# Mutational analysis of a minibinder against AdaA

A binder for this site on AdaA, a bifunctional transcriptional activator and DNA repair enzyme from Gammaproteobacteria, must cover nonpolar helical surfaces while accommodating the lysines and polar loops beside them. All structures and binding outcomes here are computed predictions, not measurements.

Target sequence: MTTNQKFKKLSAGRGYIADNYQVPLSLSGIAKHSNMSPYYFLRAFKDTFGETPNEFLIRLRVEKAKKMLIMENLSVSEICERVGYISLGSFSSLFLKQTGMAPTLYRRKLWALSTEAYCFPSQAIPACYAYHFLGKLAS

Starting binder, 84 residues: MAEYEKFAKALLDFAAKNLKNFNSDNAVDVYFALVILFKIYKQYKDEKIKKKLLKYLKKFQKKLKKKHSPFIKGEVKMYIKDLE

This is the structural model for those sequences.
């Protein structure tokens, strides 16, 4: 199998995760979408993308949850379910590990940035806020 | 162009582009771009920024549905009222 064929197959598996993060996924099920054995898929995926399929799934679910926490009229429990977690405790622990704060605190802190009575320095927006957002605009 | 004008232009262009292709993935980024633009306007009182910001806030408000946070809807409503 050529390097290009391998990358295409692995990308199909990664795309399957991205399209189906909302439901339970197994390593064997994901690997089937790359036409690879689970063991080979796991190693090849990590070697190619720098993270395991499960690490990618967790990261993706947490990123989707962040957006829902800010923008949507949903409880943390509802968001947990929508991003594919059965257990609120497991979701909250993973979210805390990935972001450094519990989901409820994350929501409150990001909403507070909107209302922050902060005097800008003459030249700038608050550095931590601007740095985070500017990084997204530049990329 | 002053530093804030270059920054505001980048944010306005970002908001315009993403309002055309608005979705659940970019909604939060559009919101915070508009928040930053509001704060820039309050600091510098640039009327060119105000006109475009008001236009984009109204477009963003129309994208907000029942599923979206009442907090976000309230903030957008307040920004529009302040600028009108």
């Amino acid at each position: 199998m050529t390097t290009n064929q391998k990358f295409k197959k692995l990308s199909a598996g990664r795309g399957y995760i991205a399209d189906n993060y909302q439901v339970p996924l197994s390593l064997s099920g994901i690997a089937k979408h790359s036409n690879m054995s689970p063991y080979y898929f796991l190693r090849a995926f990590k070697d190619t993308f720098g993270e395991t399929p499960n690490e990618f799934l967790i990261r993706l679910r947490v990123e989707k949850a962040k957006k829902m926490l800010i923008m949507e009229n949903l409880s943390v429990s509802e968001i947990c379910e929508r991003v594919g977690y059965i257990s609120l405790g497991s979701f909250s622990s993973l979210f805390l590990k990935q972001t450094g704060m519990a989901p409820t605190l994350y929501r409150r802190k990001l909403w507070a940035l909107s209302t922050e009575a902060y005097c800008f320095p003459s030249q700038a927006i608050p550095a931590c806020y601007a740095y985070h957002f500017l990084g997204k605009l530049a990329s | 162009m002053a530093e804030y004008e270059k920054f505001a232009k980048a944010l306005l262009d970002f908001a315009a582009k993403n309002l055309k292709n608005f979705n659940s993935d970019n909604a939060v980024d559009v919101y915070f771009a508009l928040v930053i633009l509001f704060k820039i306007y309050k600091q510098y009182k640039d009327e060119k920024i105000k006109k475009k910001l008001l236009k984009y806030l109204k477009k963003f408000q129309k994208k907000l549905k029942k599923k979206h946070s009442p907090f976000i809807k309230g903030e957008v409503k307040m920004y529009i009222k302040d600028l009108e």

Each variant is made from, and compared with, the template, meaning the best design so far. Mutations always refer to the binder, and target residues are labelled as such.

## V35T

V35, in binder helix 2, rests against target S114. Predicted affinity is lower than the template's, and the model cannot place the variant with confidence. Threonine replaces a methyl group with a hydroxyl, which may be costly to bury here.

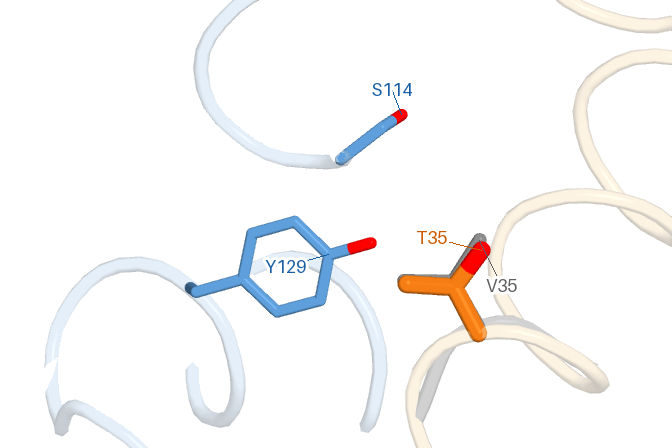
V35T laid onto the template's pose, with the old side chain gray, the new one orange, and target S114 and Y129 blue. In every panel, a dashed line is a polar contact in that particular model; the discussion ignores those that don't recur across predictions.

## F71M

F71, in helix 4, lies against target W111 and T115. Modeling suggests that the binder loses affinity with methionine. No reliable complex emerges, but a flexible chain plausibly matches the tryptophan less well than a flat ring does.

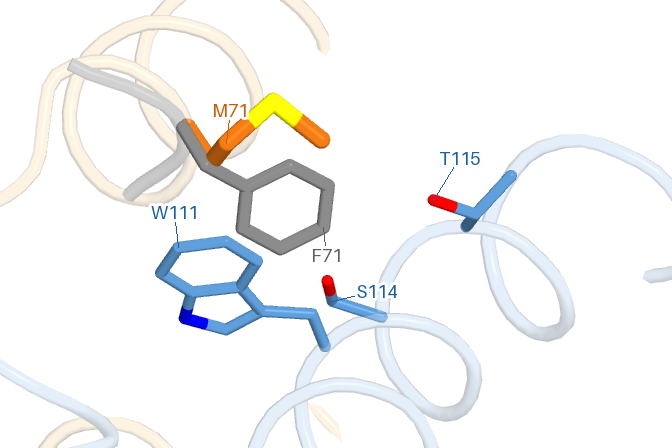
F71M with target W111, S114 and T115.

## A27R/Y44G/E75R/Y79F

In helix 2, A27 touches target M71 and Y44 has no steady partner. In helix 4, E75 grazes target S114 and T115, while Y79 hydrogen-bonds to that serine's backbone. Binding drops, per the model, and the pose is uncertain. Losing the Y79 hydroxyl or crowding position 27 could contribute, although neither is tested alone.

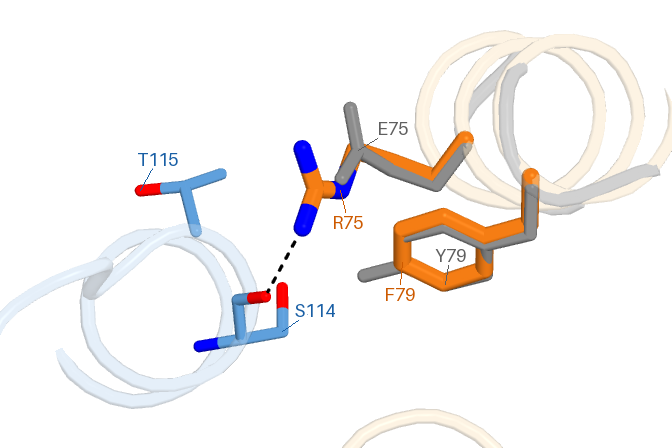
E75R/Y79F with target S114 and T115.

## Q43L

Q43, in helix 2, only brushes target S122. The predicted verdict is improved binding, and this variant becomes the template. L43 settles against that serine, while binder F38 gains contact with target A117, binder K42 meets target P121, and binder K39 hydrogen-bonds to the target Q123 backbone. Leucine may help the helix sit against this loop by being easier to bury than an amide.

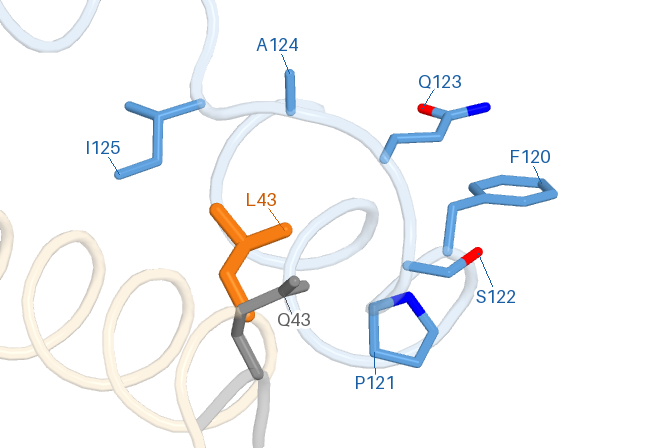
Q43L with the target loop from F120 to I125.

## D25Y/F32L/M78L/Y79N

Loop residue D25 forms a salt bridge with target K64, and F32 in helix 2 contacts target L110, Y129 and F133. In helix 4, M78 and Y79 touch target Y118, with Y79 also bonding to target S114. Per the model, these mutations probably impair recognition severely. No dependable pose results; the loss of a charge pair and two aromatic rings is a possible cause.

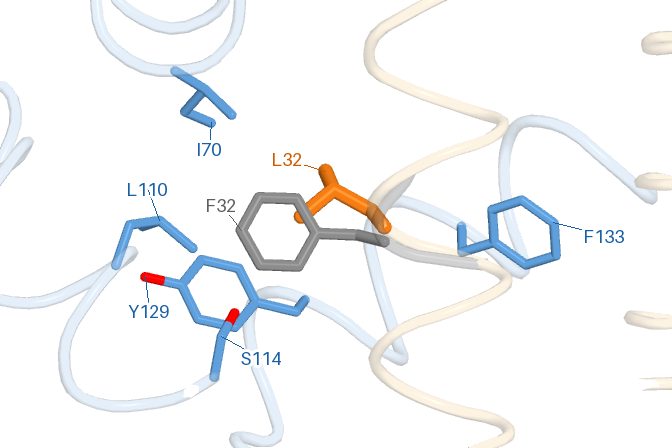
F32L with target I70, L110, Y129 and F133.

## F14I/I36L/K42R/K66R

F14 in helix 1 contacts target L137. In helix 2, I36 meets target Y129 and F133, and K42 meets target P121; loop residue K66 skims target N73. Computed affinity is far lower than the template's, with no clear binding mode. Charge is conserved, so altered side-chain shape may be responsible.

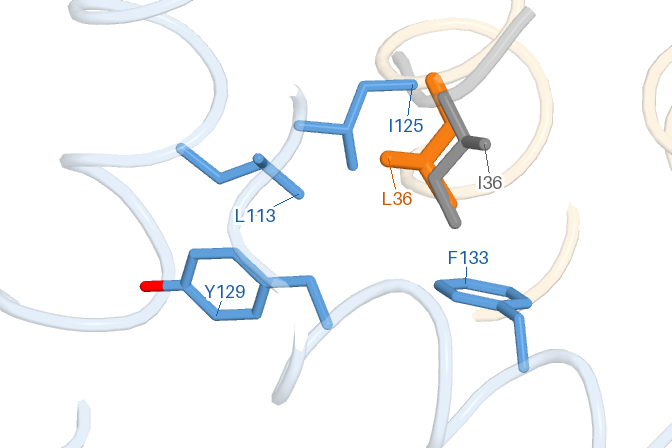
I36L with target L113, I125, Y129 and F133.

## L11D/A27M/S69N/Y79I

L11 in helix 1 touches target L137, and A27 touches target M71. Loop residue S69 pairs backbone to backbone with that methionine, and Y79 bonds to target S114. Modeling suggests a large loss of affinity and leaves the complex unresolved. A carboxylate facing leucine and the missing tyrosine hydroxyl are both plausible liabilities.

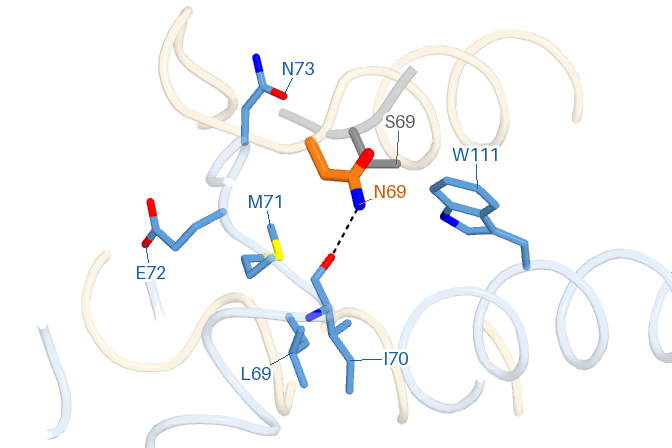
S69N with target M71, E72 and N73.

## E75I

In the current template, E75 hydrogen-bonds to target S114, T115 and Y118. Binding rises, per the model, and E75I is carried forward. I75 packs against target S114, and binder F32 and K39 both reach target L113, although binder Y31, V35 and F38 lose some packing. The glutamate's hydrogen bonds may not have repaid the cost of removing water from its charge.

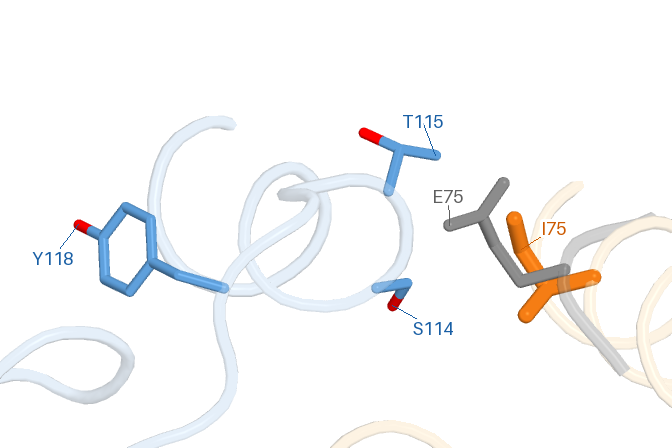
E75I with target S114, T115 and Y118.

## P70D

P70, at the start of helix 4, leans on target N73. The computed verdict is roughly steady binding, so the template is unchanged. D70 hydrogen-bonds to that asparagine, and binder K67 gains a salt bridge with target E72. These polar contacts may largely replace equivalent ones with water.

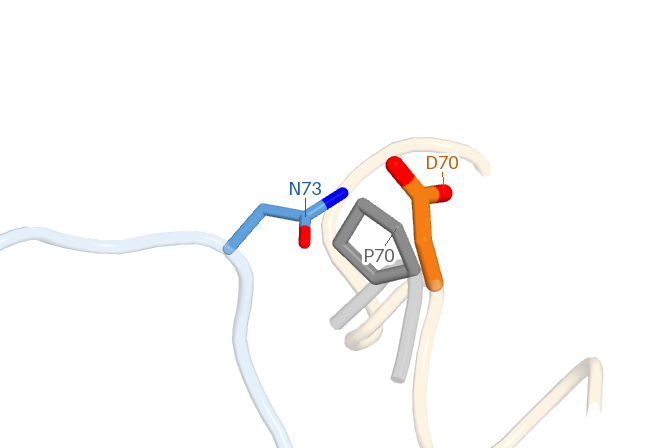
P70D with target N73.

## A10T

A10, in helix 1, makes marginal contact with target L137. Per the model, threonine probably leaves recognition intact, and the template stays. T10 is equally peripheral, which may explain the tolerance, even though binder L11 loses contact with the same leucine.

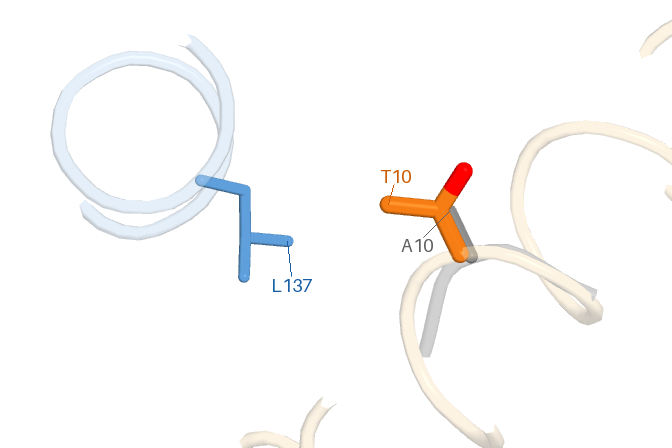
A10T with target L137.

## F71W

Binder F71 now contacts target W111 and S114. Predicted affinity is lower with tryptophan. The larger ring still meets target W111 but trades target S114 for T115. Together with F71M, this suggests a site suited to phenylalanine's size and shape.

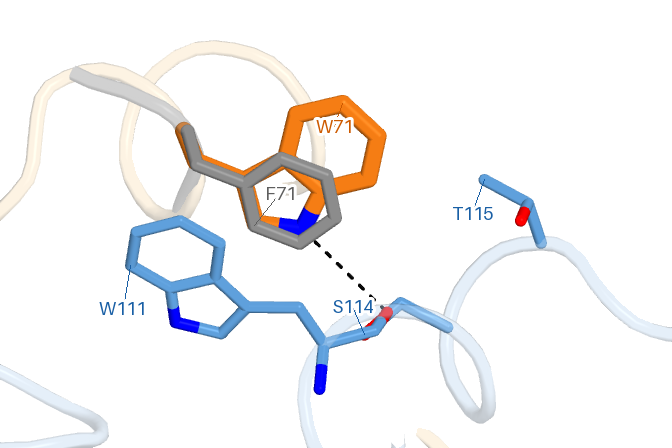
F71W with target W111, S114 and T115.

## S69Y

S69, in the loop before helix 4, shares a backbone hydrogen bond with target M71. Modeling suggests that tyrosine causes a steep loss of affinity. No trustworthy pose is found, perhaps because such a close approach of backbones leaves little room for bulk.

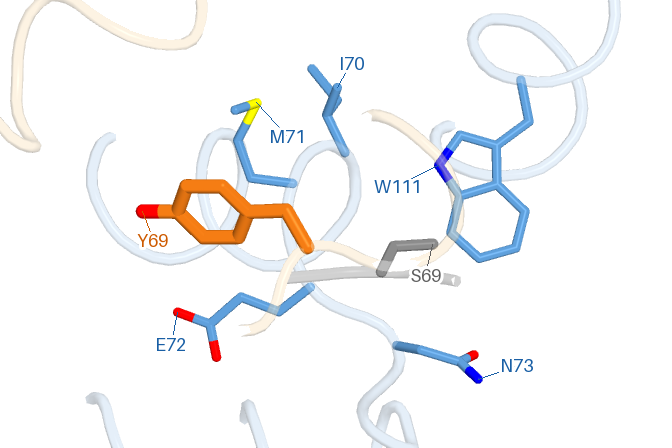
S69Y with target M71, E72, N73 and W111.

## F7I/V28M/Q61N/F71H

F7 in helix 1 contacts target L134 and L137, and V28 in helix 2 sits among target K67, I70 and M71. Q61 in helix 3 has no steady partner, while F71 meets target W111 and S114. Binding drops sharply, per the model. I7 disengages, M28 keeps the valine's partners, H71 retains only the tryptophan, and binder D25 loses its salt bridge to target K67. The penalty may be spread over several sites.

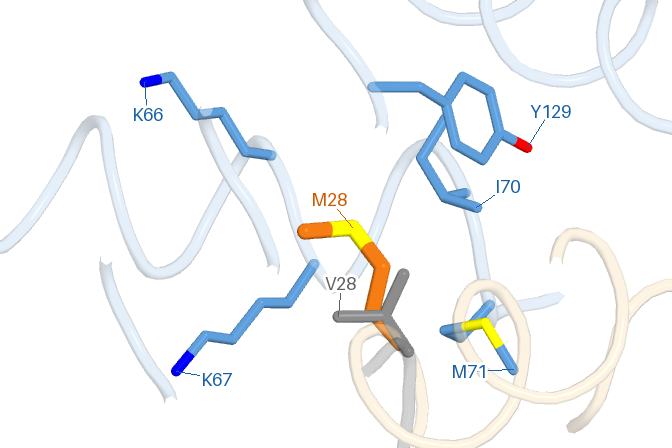
V28M with target K67, I70 and M71.

## H68K

Loop residue H68 lies against target M71. The predicted verdict is much worse binding. K68 instead forms a salt bridge with target E72, and binder K39 loses its hydrogen bonds to the backbone of target L113 and E116. The new charge pair apparently cannot compensate for these bonds and the lost methionine contact.

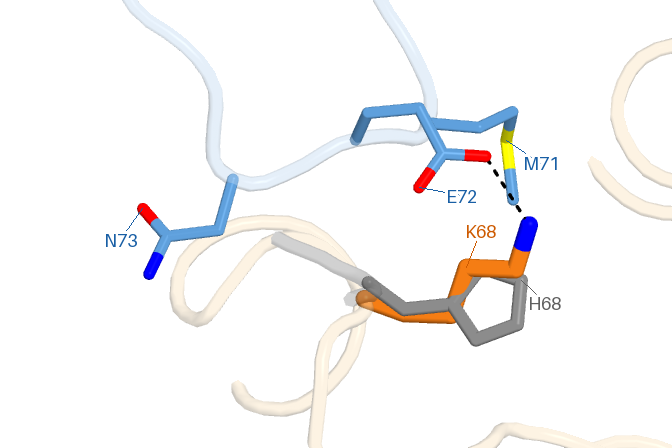
H68K with target M71, E72 and N73.

## V28D/F32V/K39I/S69K

Along helix 2, V28 contacts target K67, I70 and M71; F32 contacts target I70, L110, L113 and Y129; and K39 bonds to the target backbone. S69 pairs with target M71. Per the model, the combination probably impairs recognition greatly. D28 gains a salt bridge with target K67 but puts charge beside nonpolar residues, V32 reaches only target L110 and Y129, and I39 exchanges hydrogen bonds for packing. K69 keeps the backbone bond but approaches the like-charged target R107. Any of these could contribute.

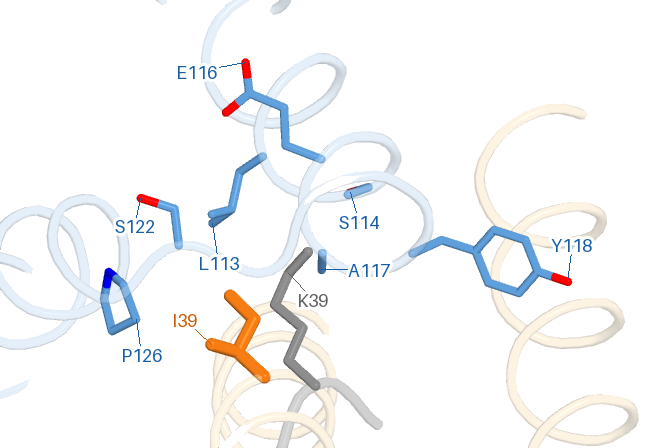
K39I with target L113, E116 and A117.

## D25Y

D25, in the loop before helix 2, forms salt bridges with target K64 and K67. Modelled affinity is lower than the template's. Y25 packs against and hydrogen-bonds to target K64 and keeps a backbone bond to target K67, but a neutral ring probably complements two lysines less well than a carboxylate.

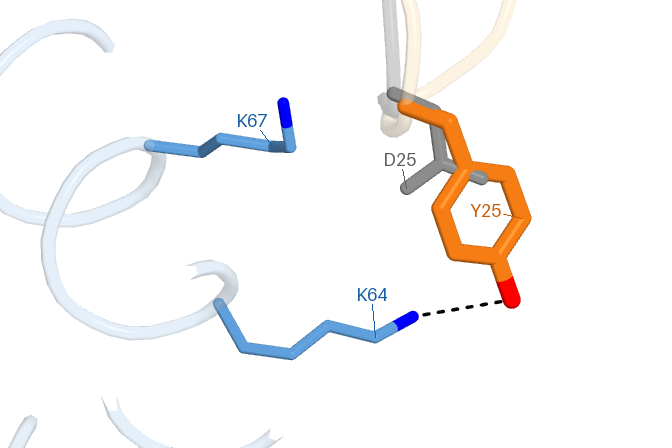
D25Y with target K64 and K67.

## F7E/I36F/P70D/I72V

F7 contacts target L134 and L137, and I36 contacts target I125 and F133. In helix 4, P70 touches target N73, and I72 touches target I70 and M71. Modeling suggests that the binder gains affinity, and all four mutations enter the template. F36 spreads across target A124, I125, P126 and Y129, while D70 hydrogen-bonds to target N73. E7 only grazes target S122, and V72 retains target M71. Broader packing by F36 is a plausible explanation, since P70D alone changes little, but no variant isolates it.

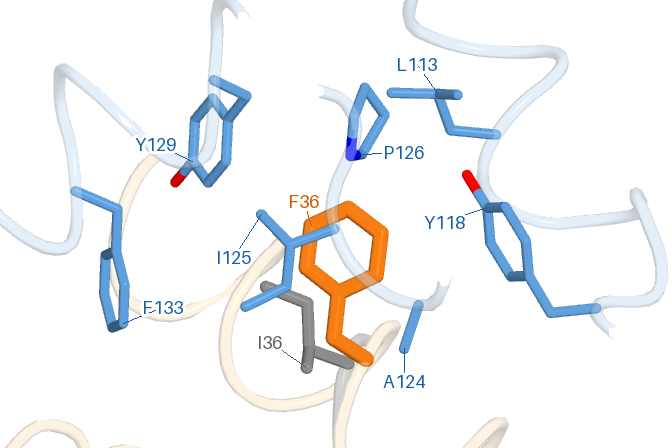
I36F with target A124, I125, P126 and Y129.

## K67Q

Binder K67, in the loop before helix 4, pairs backbone to backbone with target N73. Binding holds about steady, per the model, and the template keeps lysine. Q67 makes the same bond, suggesting that the main chain does the work here.

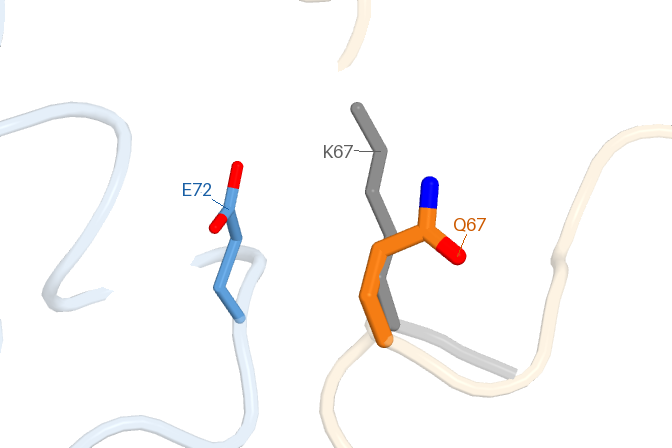
K67Q with target E72.

## Q43L/E75I/F7E/I36F/P70D/I72V and the preferences of the site

The best design overall carries these six mutations. It is predicted to bind far better than the start, with a confidently modelled interface.

Final sequence: MAEYEKEAKALLDFAAKNLKNFNSDNAVDVYFALVFLFKIYKLYKDEKIKKKLLKYLKKFQKKLKKKHSDFVKGIVKMYIKDLE

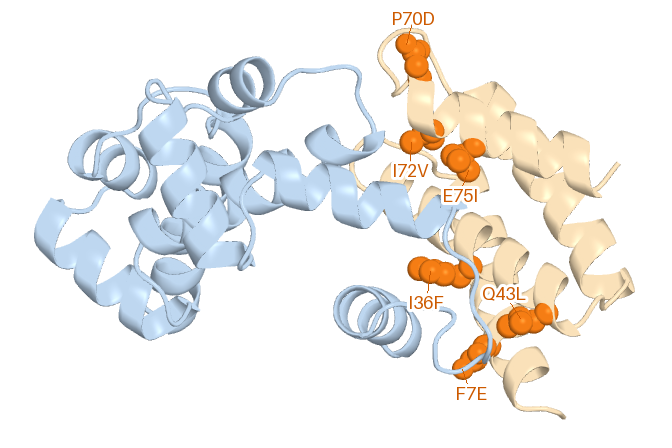
The final complex, with the target pale blue, the binder pale orange, and side chains that differ from the start as orange spheres.

The predictions favor a closely fitted nonpolar core on binder helices 2 and 4. Binder A27, V28, Y31 and V72, together with loop residue H68, surround target M71, while binder F32 and F36 cover the patch around target Y129. Single mutations support valine at 35, histidine at 68, phenylalanine at 71 and aliphatic residues at 43 and 75, although L43 has no steady contact in the final complex. Evidence for the rings at 32 and 36 comes only from contacts and combined mutations.

Around this core, the predictions favor an acid at binder position 25 facing target K64 and K67, and a small residue at 69 in the loop that pairs with the backbone of target M71 and N73. The best design also keeps binder K39 and Y79 as hydrogen-bond donors to the target backbone. Binder positions 10, 67 and 70 tolerate the substitutions tried. The changes to avoid, per the model, are bulk at 69, a hydroxyl at 35, a larger or more flexible side chain at 71, loss of the charge at 25, and giving up packing at 68 for a salt bridge.